Researcher: The binder covers a mostly helical surface where methionines and valines lie among acidic side chains and exposed backbone. The target is an RNA polymerase sigma factor 70 region 4 type 2 domain-containing protein from Chloroflexota, possibly one domain of it.

Target: MVERVRDYFILIGHAWICPDCRQRLLAEPETIIVGHKLSDEERACILVLTDESFGTMMTLATATGITVEDVHMAVDHPRSRLRHLGVYRRR

Starting minibinder, 70 residues: GLRALARRVRGASRAERRQAVYEFVSEFVVNTTDPRAIRRVARFLARLPDGAYFLRYHVLSVRNHARRRQ

The predicted pose of the binder on its target:
Amino acid sequence: MVERVRDYFILIGHAWICPDCRQRLLAEPETIIVGHKLSDEERACILVLTDESFGTMMTLATATGITVEDVHMAVDHPRSRLRHLGVYRRR
Amino acid sequence: GLRALARRVRGASRAERRQAVYEFVSEFVVNTTDPRAIRRVARFLARLPDGAYFLRYHVLSVRNHARRRQ
């Protein structure tokens, strides 16, 4: 069975594993989320994230409104490791 | 510690076991940087049902904590 992973999960997963992209997301969230397929609720959650939101997978799950299982999948997902946020949208 | 986690996961449902591990690892990584303790926890988690999943969760959590403490 093939299941597409939402951009929201990939964005969160990459921000967990990549300190530079995390800092850009926290500093300039509106710039970073352009070009990602996000619902209004997902955008709202991203705009209020802080460094503390990324302290553990449990805190990240609470802050983003997804399960800890989803965070773990997102962080470990190949797509989260392949490209930096907001840089490769046009390619 | 690990004895308390072991008692909590014994006979637990899959969901209860996952919750117990999530809570334990979250508390563990913020309180411990000792490499021997990290390895000991990893060995314990690897032997549980879904051990590969829990081991990976632990490894990723430890890496994140180490990066945040630089």
């Amino acid at each position: 069975m093939v299941e597409r992973v939402r951009d929201y999960f990939i964005l969160i997963g990459h921000a967990w594993i990549c300190p530079d992209c995390r800092q850009r997301l926290l500093a300039e969230p509106e710039t970073i989320i352009v070009g990602h397929k996000l619902s209004d609720e997902e955008r709202a959650c991203i705009l209020v994230l802080t460094d503390e939101s990324f302290g553990t997978m449990m805190t990240l799950a609470t802050a983003t409104g997804i399960t800890v299982e989803d965070v773990h999948m997102a962080v470990d997902h190949p797509r989260s490791r392949l490209r930096h946020l907001g840089v490769y949208r046009r390619r | 510690g690990l004895r308390a986690l072991a008692r909590r996961v014994r006979g637990a449902s899959r969901a209860e076991r996952r919750q117990a591990v999530y809570e334990f690892v979250s508390e563990f990584v913020v309180n411990t940087t000792d490499p021997r303790a990290i390895r000991r926890v990893a060995r314990f988690l690897a032997r549980l049902p879904d051990g590969a999943y829990f081991l990976r969760y632990h490894v990723l959590s430890v890496r994140n904590h180490a990066r945040r403490r630089q």

How do they meet?

Modeller: Binder helix 2 lies against target T56, M58, V68 and E69. Helix 4 runs from target H72 and D76 across M57 toward W16 and D51. All structures and outcomes here come from computation, and none from measurement.

Researcher: Binder Y57, in helix 4, rests against target M57, V68 and H72. What does Y57R do?

Modeller: It is predicted to weaken binding, so the starting sequence remains the working design. No reliable complex emerges. A charged side chain probably suits this largely nonpolar patch less well than a ring.

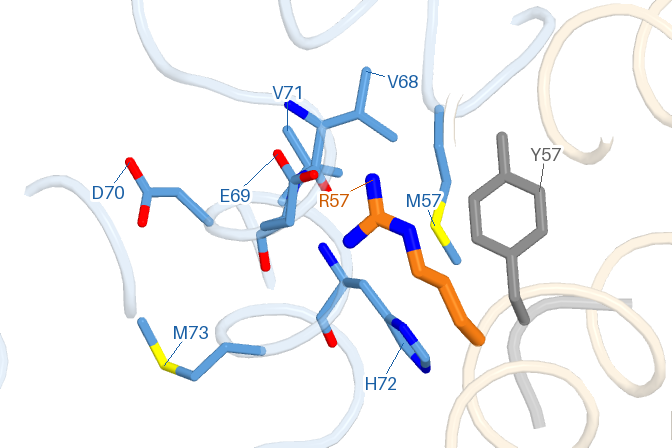
Y57R overlaid on the earlier pose near target M57, V68 and H72, with the old side chain gray, the new one orange and target residues blue. Here and below, any dashes link polar atoms that lie close in one sampled model; only those that persist from model to model count as bonds in the text.

Researcher: In helix 2, S26 touches target T56 and M58. What about S26D?

Modeller: A predicted gain, and D26 enters the working design. Aspartate keeps both contacts and adds hydrogen bonds to target T56 and the M58 backbone. Its carboxylate likely reaches donors that serine cannot.

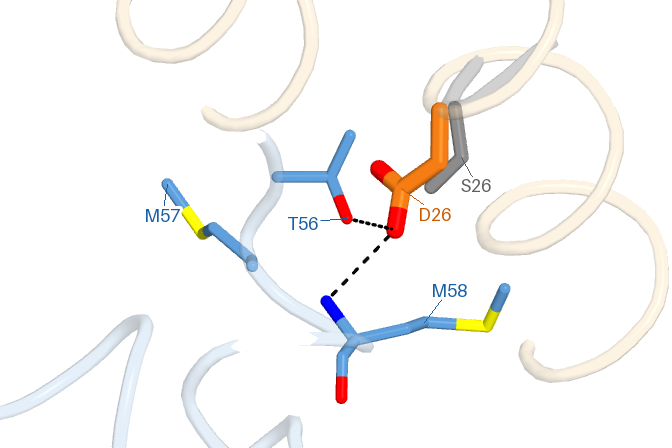
S26D beside target T56, M57 and M58.

Researcher: H65, in helix 4, has no consistent target contact. How does H65Q fare?

Modeller: It is predicted to strengthen binding greatly and is carried forward. Q65 hydrogen-bonds to the backbone of target G55, and binder N64 gains a bond to that backbone too. The flexible amide may help seat this end of the helix.

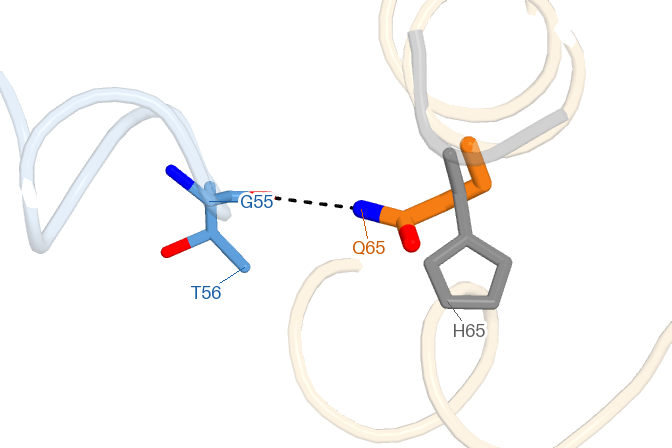
H65Q with target G55 and T56.

Researcher: R18 in helix 2 forms a salt bridge with target E69. R56 in helix 4 lies against target D76 and pairs with its charge, near the target's positive R81. What happens with R18N plus R56V?

Modeller: The result is a large predicted loss, and neither is kept. The binder has no dependable placement. Removing two salt bridges is a plausible cause, though this design cannot separate them.

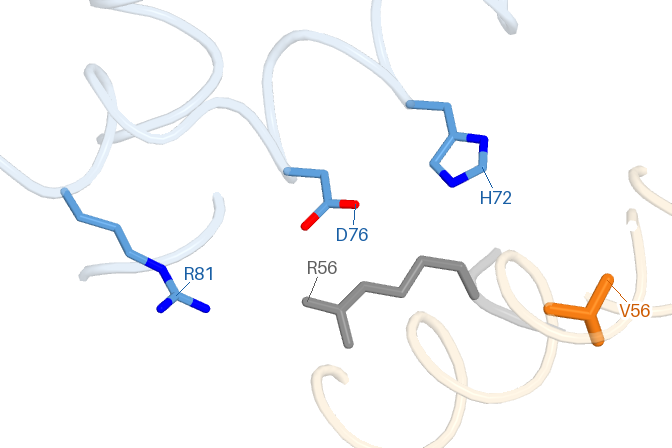
R56V superposed on the earlier pose, with target H72, D76 and R81.

Researcher: Y53, in helix 4, both touches and hydrogen-bonds to target H72. And Y53R?

Modeller: Predicted binding weakens sharply, so tyrosine stays. Arginine trades H72 for a salt bridge with target E69. Among other shifts, binder L60 loses target D76, and binder N64 loses its bond to target G55. The new charge pair apparently cannot replace the ring's fit.

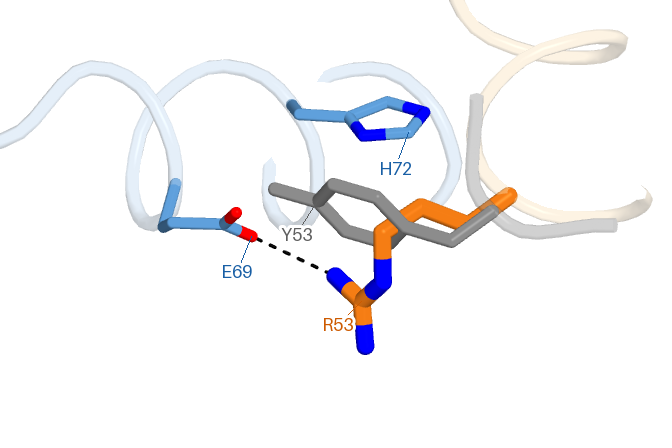
Y53R near target E69 and H72.

Researcher: In helix 2, Y22 contacts target M58, V68 and E69, hydrogen-bonding to the last, while D26 bonds to target T56 and M58. What comes of Y22K with D26L?

Modeller: A large predicted loss, leaving the working design as it is. There is no trustworthy pose. Lysine removes a ring and leucine removes hydrogen-bond acceptors, so either or both could be responsible.

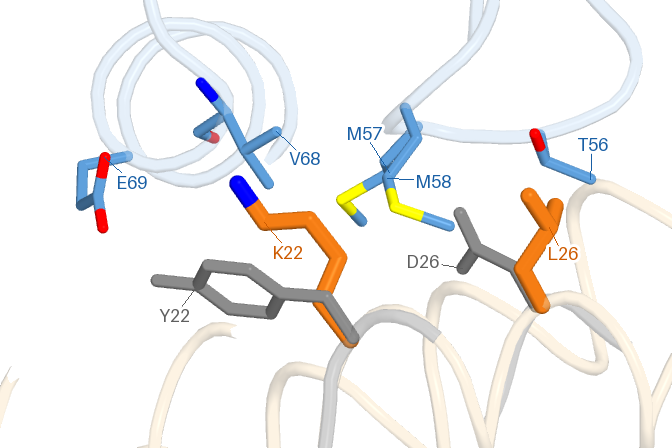
Y22K and D26L laid over the earlier pose, with target T56, M58, V68 and E69.

Researcher: Y57 sits against target M57, V68 and H72. Further along helix 4, N64 touches target W16 and bonds to the F54 and G55 backbone. What about Y57F with N64H?

Modeller: Predicted binding is essentially unchanged, and the pair is not adopted. F57 keeps all three contacts, suggesting that the ring matters more than the hydroxyl. H64 rests on target W16 and bonds to the backbone of W16 and F54, while binder L60 and R67 lose some packing. These changes may balance out.

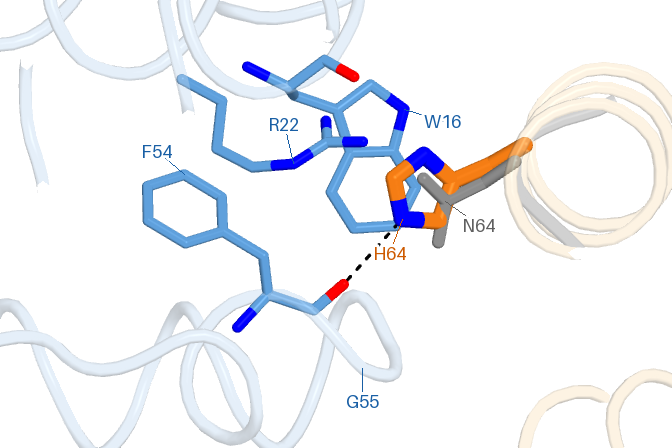
N64H among target W16, R22, F54 and G55.

Researcher: S61, in helix 4, only grazes target W16 and M57. What does S61N give?

Modeller: It is predicted to weaken binding greatly and is dropped. Asparagine meets target W16 and bonds to the M57 backbone, but binder L60 and R67 lose their packing against target D76 and I17, respectively. The larger side chain may make its contacts at its neighbours' expense.

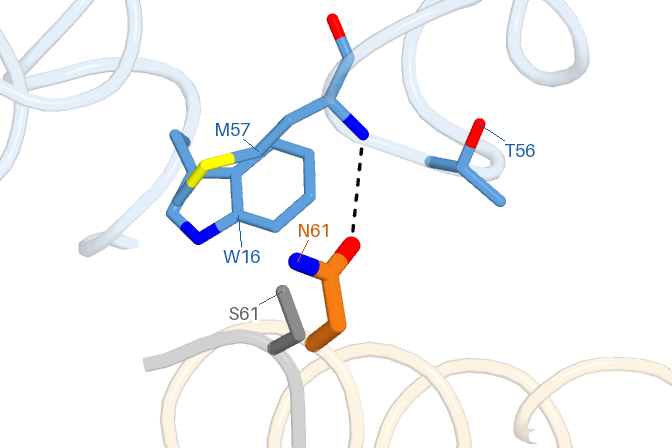
S61N with target W16, T56 and M57.

Researcher: What about R18N alone, replacing the arginine paired with target E69?

Modeller: There is no appreciable predicted change, and R18 stays. N18 hardly reaches E69, so that salt bridge seems dispensable. This points to R56V as the likelier cause of the loss when the two are combined.

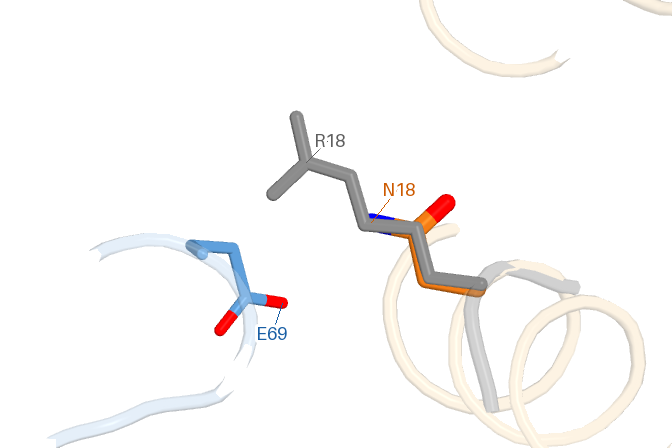
R18N beside target E69.

Researcher: Again R18 pairs with target E69, and N64 contacts target W16, F54 and G55. How do R18Y and N64H fare together?

Modeller: They bring a predicted gain, and both join the working design. Y18 only brushes target E69, while H64 lies against target W16 and bonds to the W16 and F54 backbone. Binder R67 swaps packing for a backbone hydrogen bond at target I17 and is no longer near the target's positive R22. Binder R68 loses its bond to the target D51 backbone. Histidine may fit this site better, but neither mutation appears alone, so the credit belongs to the pair.

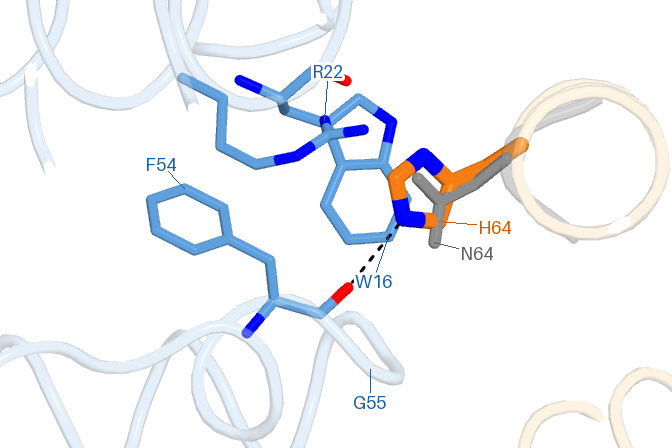
N64H, from the design with R18Y, near target W16, R22, F54 and G55.

Researcher: V25, in helix 2, makes no lasting contact with the target. And V25I?

Modeller: Predicted binding holds level, so valine remains. Isoleucine makes no lasting contact either, which probably explains why the extra carbon matters little.

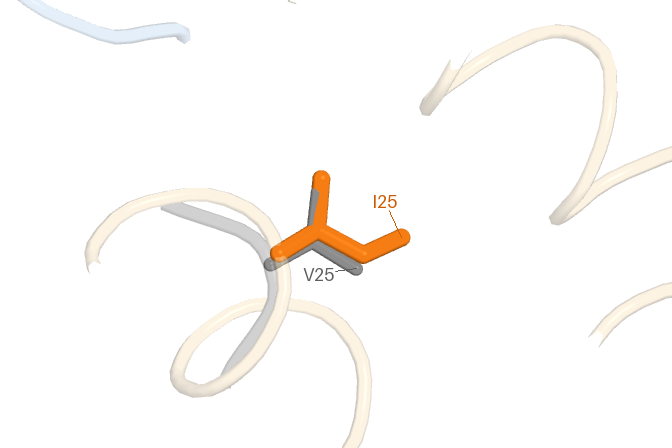
V25I, with no target residue near enough to draw.

Researcher: Y22 contacts target M58, V68 and E69, and Y57 contacts target M57, V68 and H72. What follows from Y22R plus Y57F?

Modeller: A large predicted loss, and both are discarded. No convincing complex forms. Since Y57F is tolerated alongside N64H, suspicion falls on losing the ring at binder position 22.

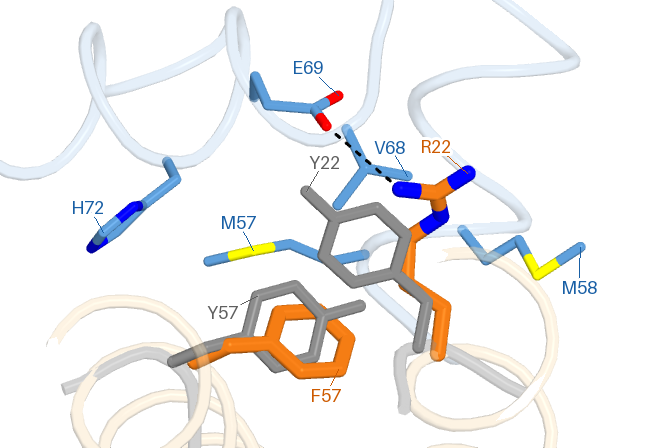
Y22R and Y57F with target M57, M58, V68, E69 and H72.

Researcher: H64 touches target W16 and bonds to the W16 and F54 backbone. What does H64S do?

Modeller: It is predicted to weaken binding severely, so histidine is retained. The binder's placement becomes uncertain. Serine is probably too short to span W16 and the nearby backbone, as both asparagine and histidine do.

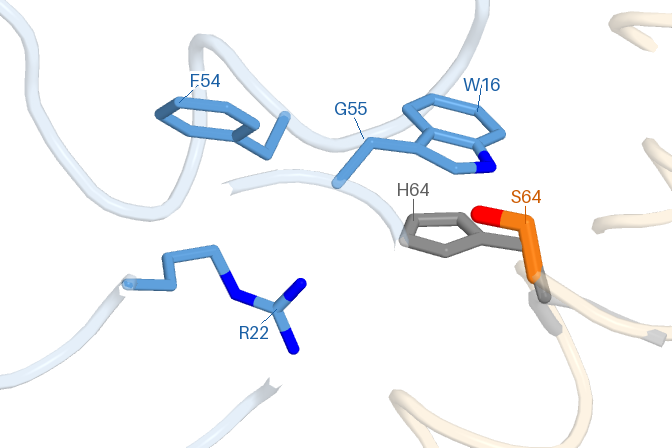
H64S overlaid on the earlier pose, with target W16, R22, F54 and G55.

Researcher: In helix 4, H58 has no regular target partner, and S61 now just skims target M57. What about H58L with S61N?

Modeller: That design shows a predicted loss and is set aside. L58 still has no partner, and N61 presses against target M57. Binder R56 gains contact with target H72, but binder D26 loses its hydrogen bond to target T56. Given the result for S61N alone, crowding at 61 is the likelier cause.

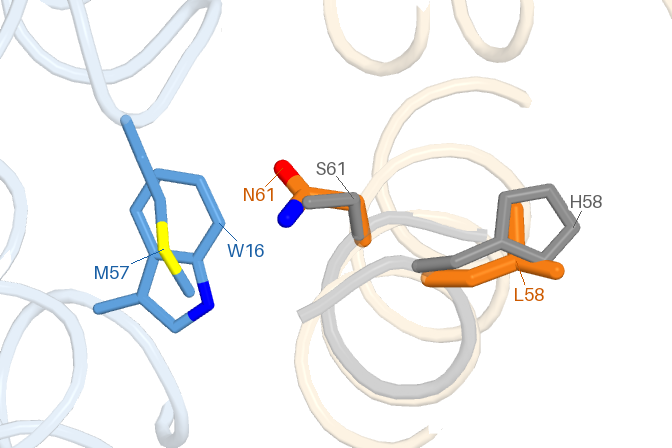
H58L and S61N with target W16 and M57.

Researcher: R56 forms a salt bridge with target D76. How does R56L compare?

Modeller: Predicted binding falls steeply, and arginine stays. No pose is reliable enough to read contacts from. Leucine, like valine, cannot pair with aspartate, which suggests that this salt bridge is important.

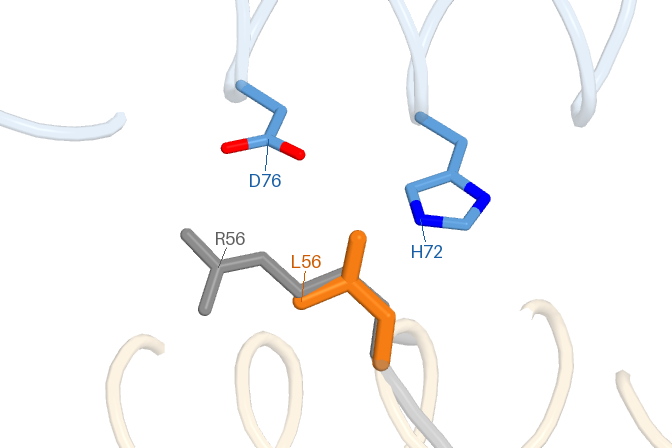
R56L superposed on the earlier pose near target H72 and D76.

Researcher: Y53 has its ring contact and hydrogen bond with target H72. What happens with Y53W?

Modeller: The predicted loss is large, so the working design keeps Y53. The variant has no well-defined bound position. Aromatic character alone seems insufficient, since tryptophan is bulkier and, like arginine, lacks tyrosine's hydroxyl.

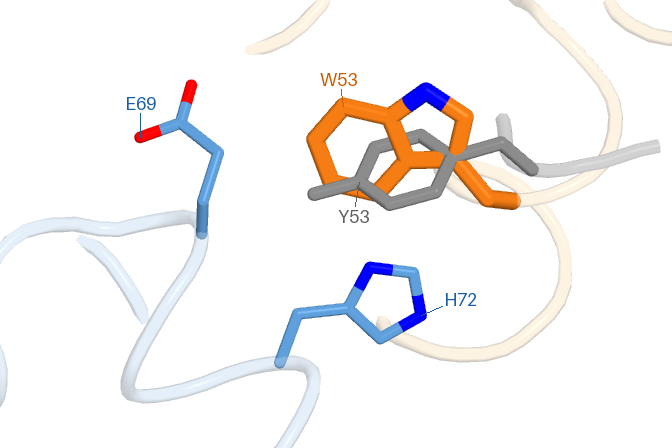
Y53W laid over the earlier pose, with target E69 and H72.

Researcher: R67, late in helix 4, bonds to the backbone of target I17. And R67V?

Modeller: It is about neutral for predicted binding and is not taken up. Valine touches target P19 instead, and binder R56 comes near the target's positive R81. A small nonpolar contact may offset the missing bond.

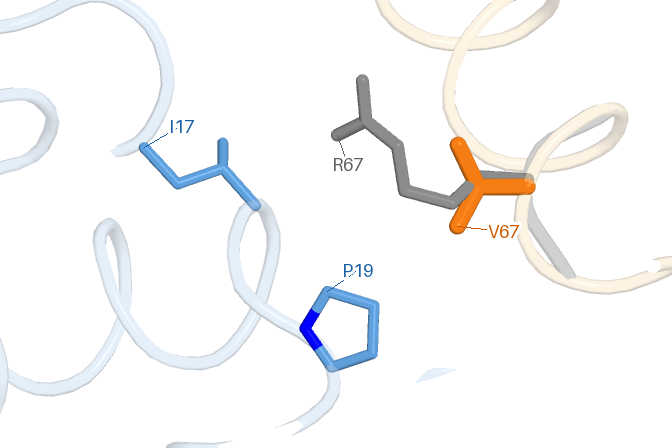
R67V beside target I17 and P19.

Researcher: Y22 lies across target M58, V68 and E69, with its hydrogen bond to E69. What does Y22N give?

Modeller: A large predicted loss, so tyrosine remains. No credible complex emerges. This single mutation agrees with the designs carrying lysine or arginine here, and the ring is probably needed to cover target M58 and V68.

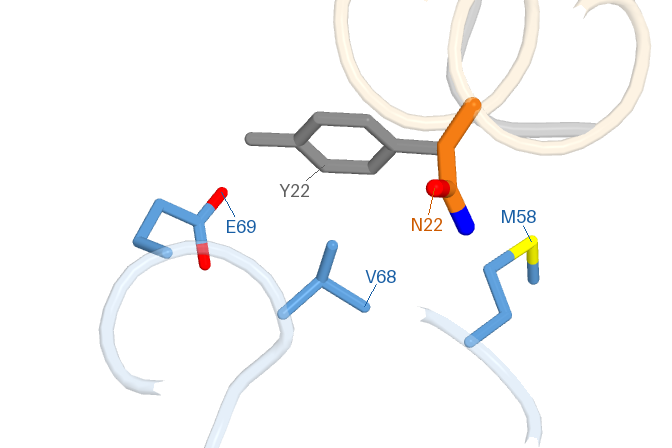
Y22N overlaid on the earlier pose near target M58, V68 and E69.

Researcher: Q65 hydrogen-bonds to the backbone of target G55. What about Q65I?

Modeller: It is predicted to weaken binding greatly, and glutamine is kept. The binder cannot be placed with confidence. Isoleucine's side chain cannot hydrogen-bond, and the original histidine makes no consistent contact, so both reach and polar chemistry seem to matter.

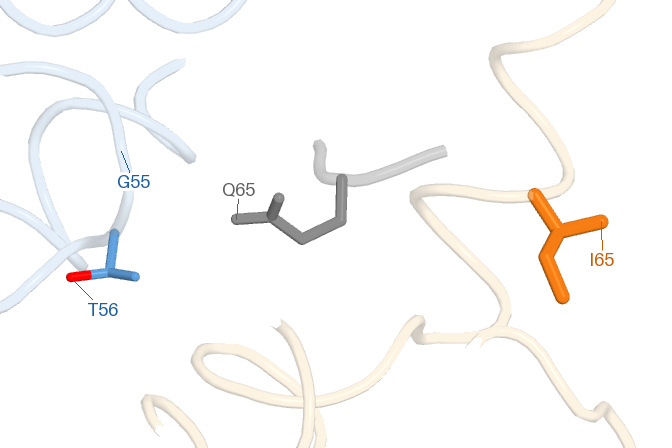
Q65I superposed on the earlier pose, with target G55 and T56.

Researcher: Which design is best overall?

Modeller: The one carrying R18Y, S26D, N64H and H65Q. It shows a large predicted gain over the start and has a confidently modelled interface.

Final sequence: GLRALARRVRGASRAERYQAVYEFVDEFVVNTTDPRAIRRVARFLARLPDGAYFLRYHVLSVRHQARRRQ

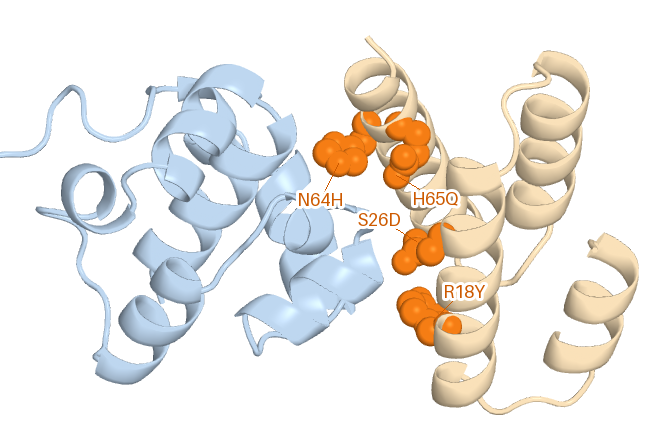
The whole final complex, with the target pale blue, the binder pale orange and side chains that differ from the start as orange spheres.

Researcher: What does this target want from a binder?

Modeller: The predictions favor aromatic rings over its nonpolar patch: tyrosine at binder position 22 against target M58 and V68, and tyrosine or probably phenylalanine at 57 against target M57, V68 and H72. Beside these, they favor binder Y53 for target H72 and binder R56 for target D76.

They also favor polar side chains that reach the target's backbone: aspartate at binder position 26 for M58 and nearby T56, glutamine at 65 for G55, and histidine or asparagine at 64 for the site around W16 and F54.

Binder positions 18, 25 and 67 tolerate the mutations tried, while 61 seems best left small. The changes to avoid are replacing the interface tyrosines with charged or small residues, enlarging 53 to tryptophan, shortening 64 to serine, and making 56 or 65 nonpolar.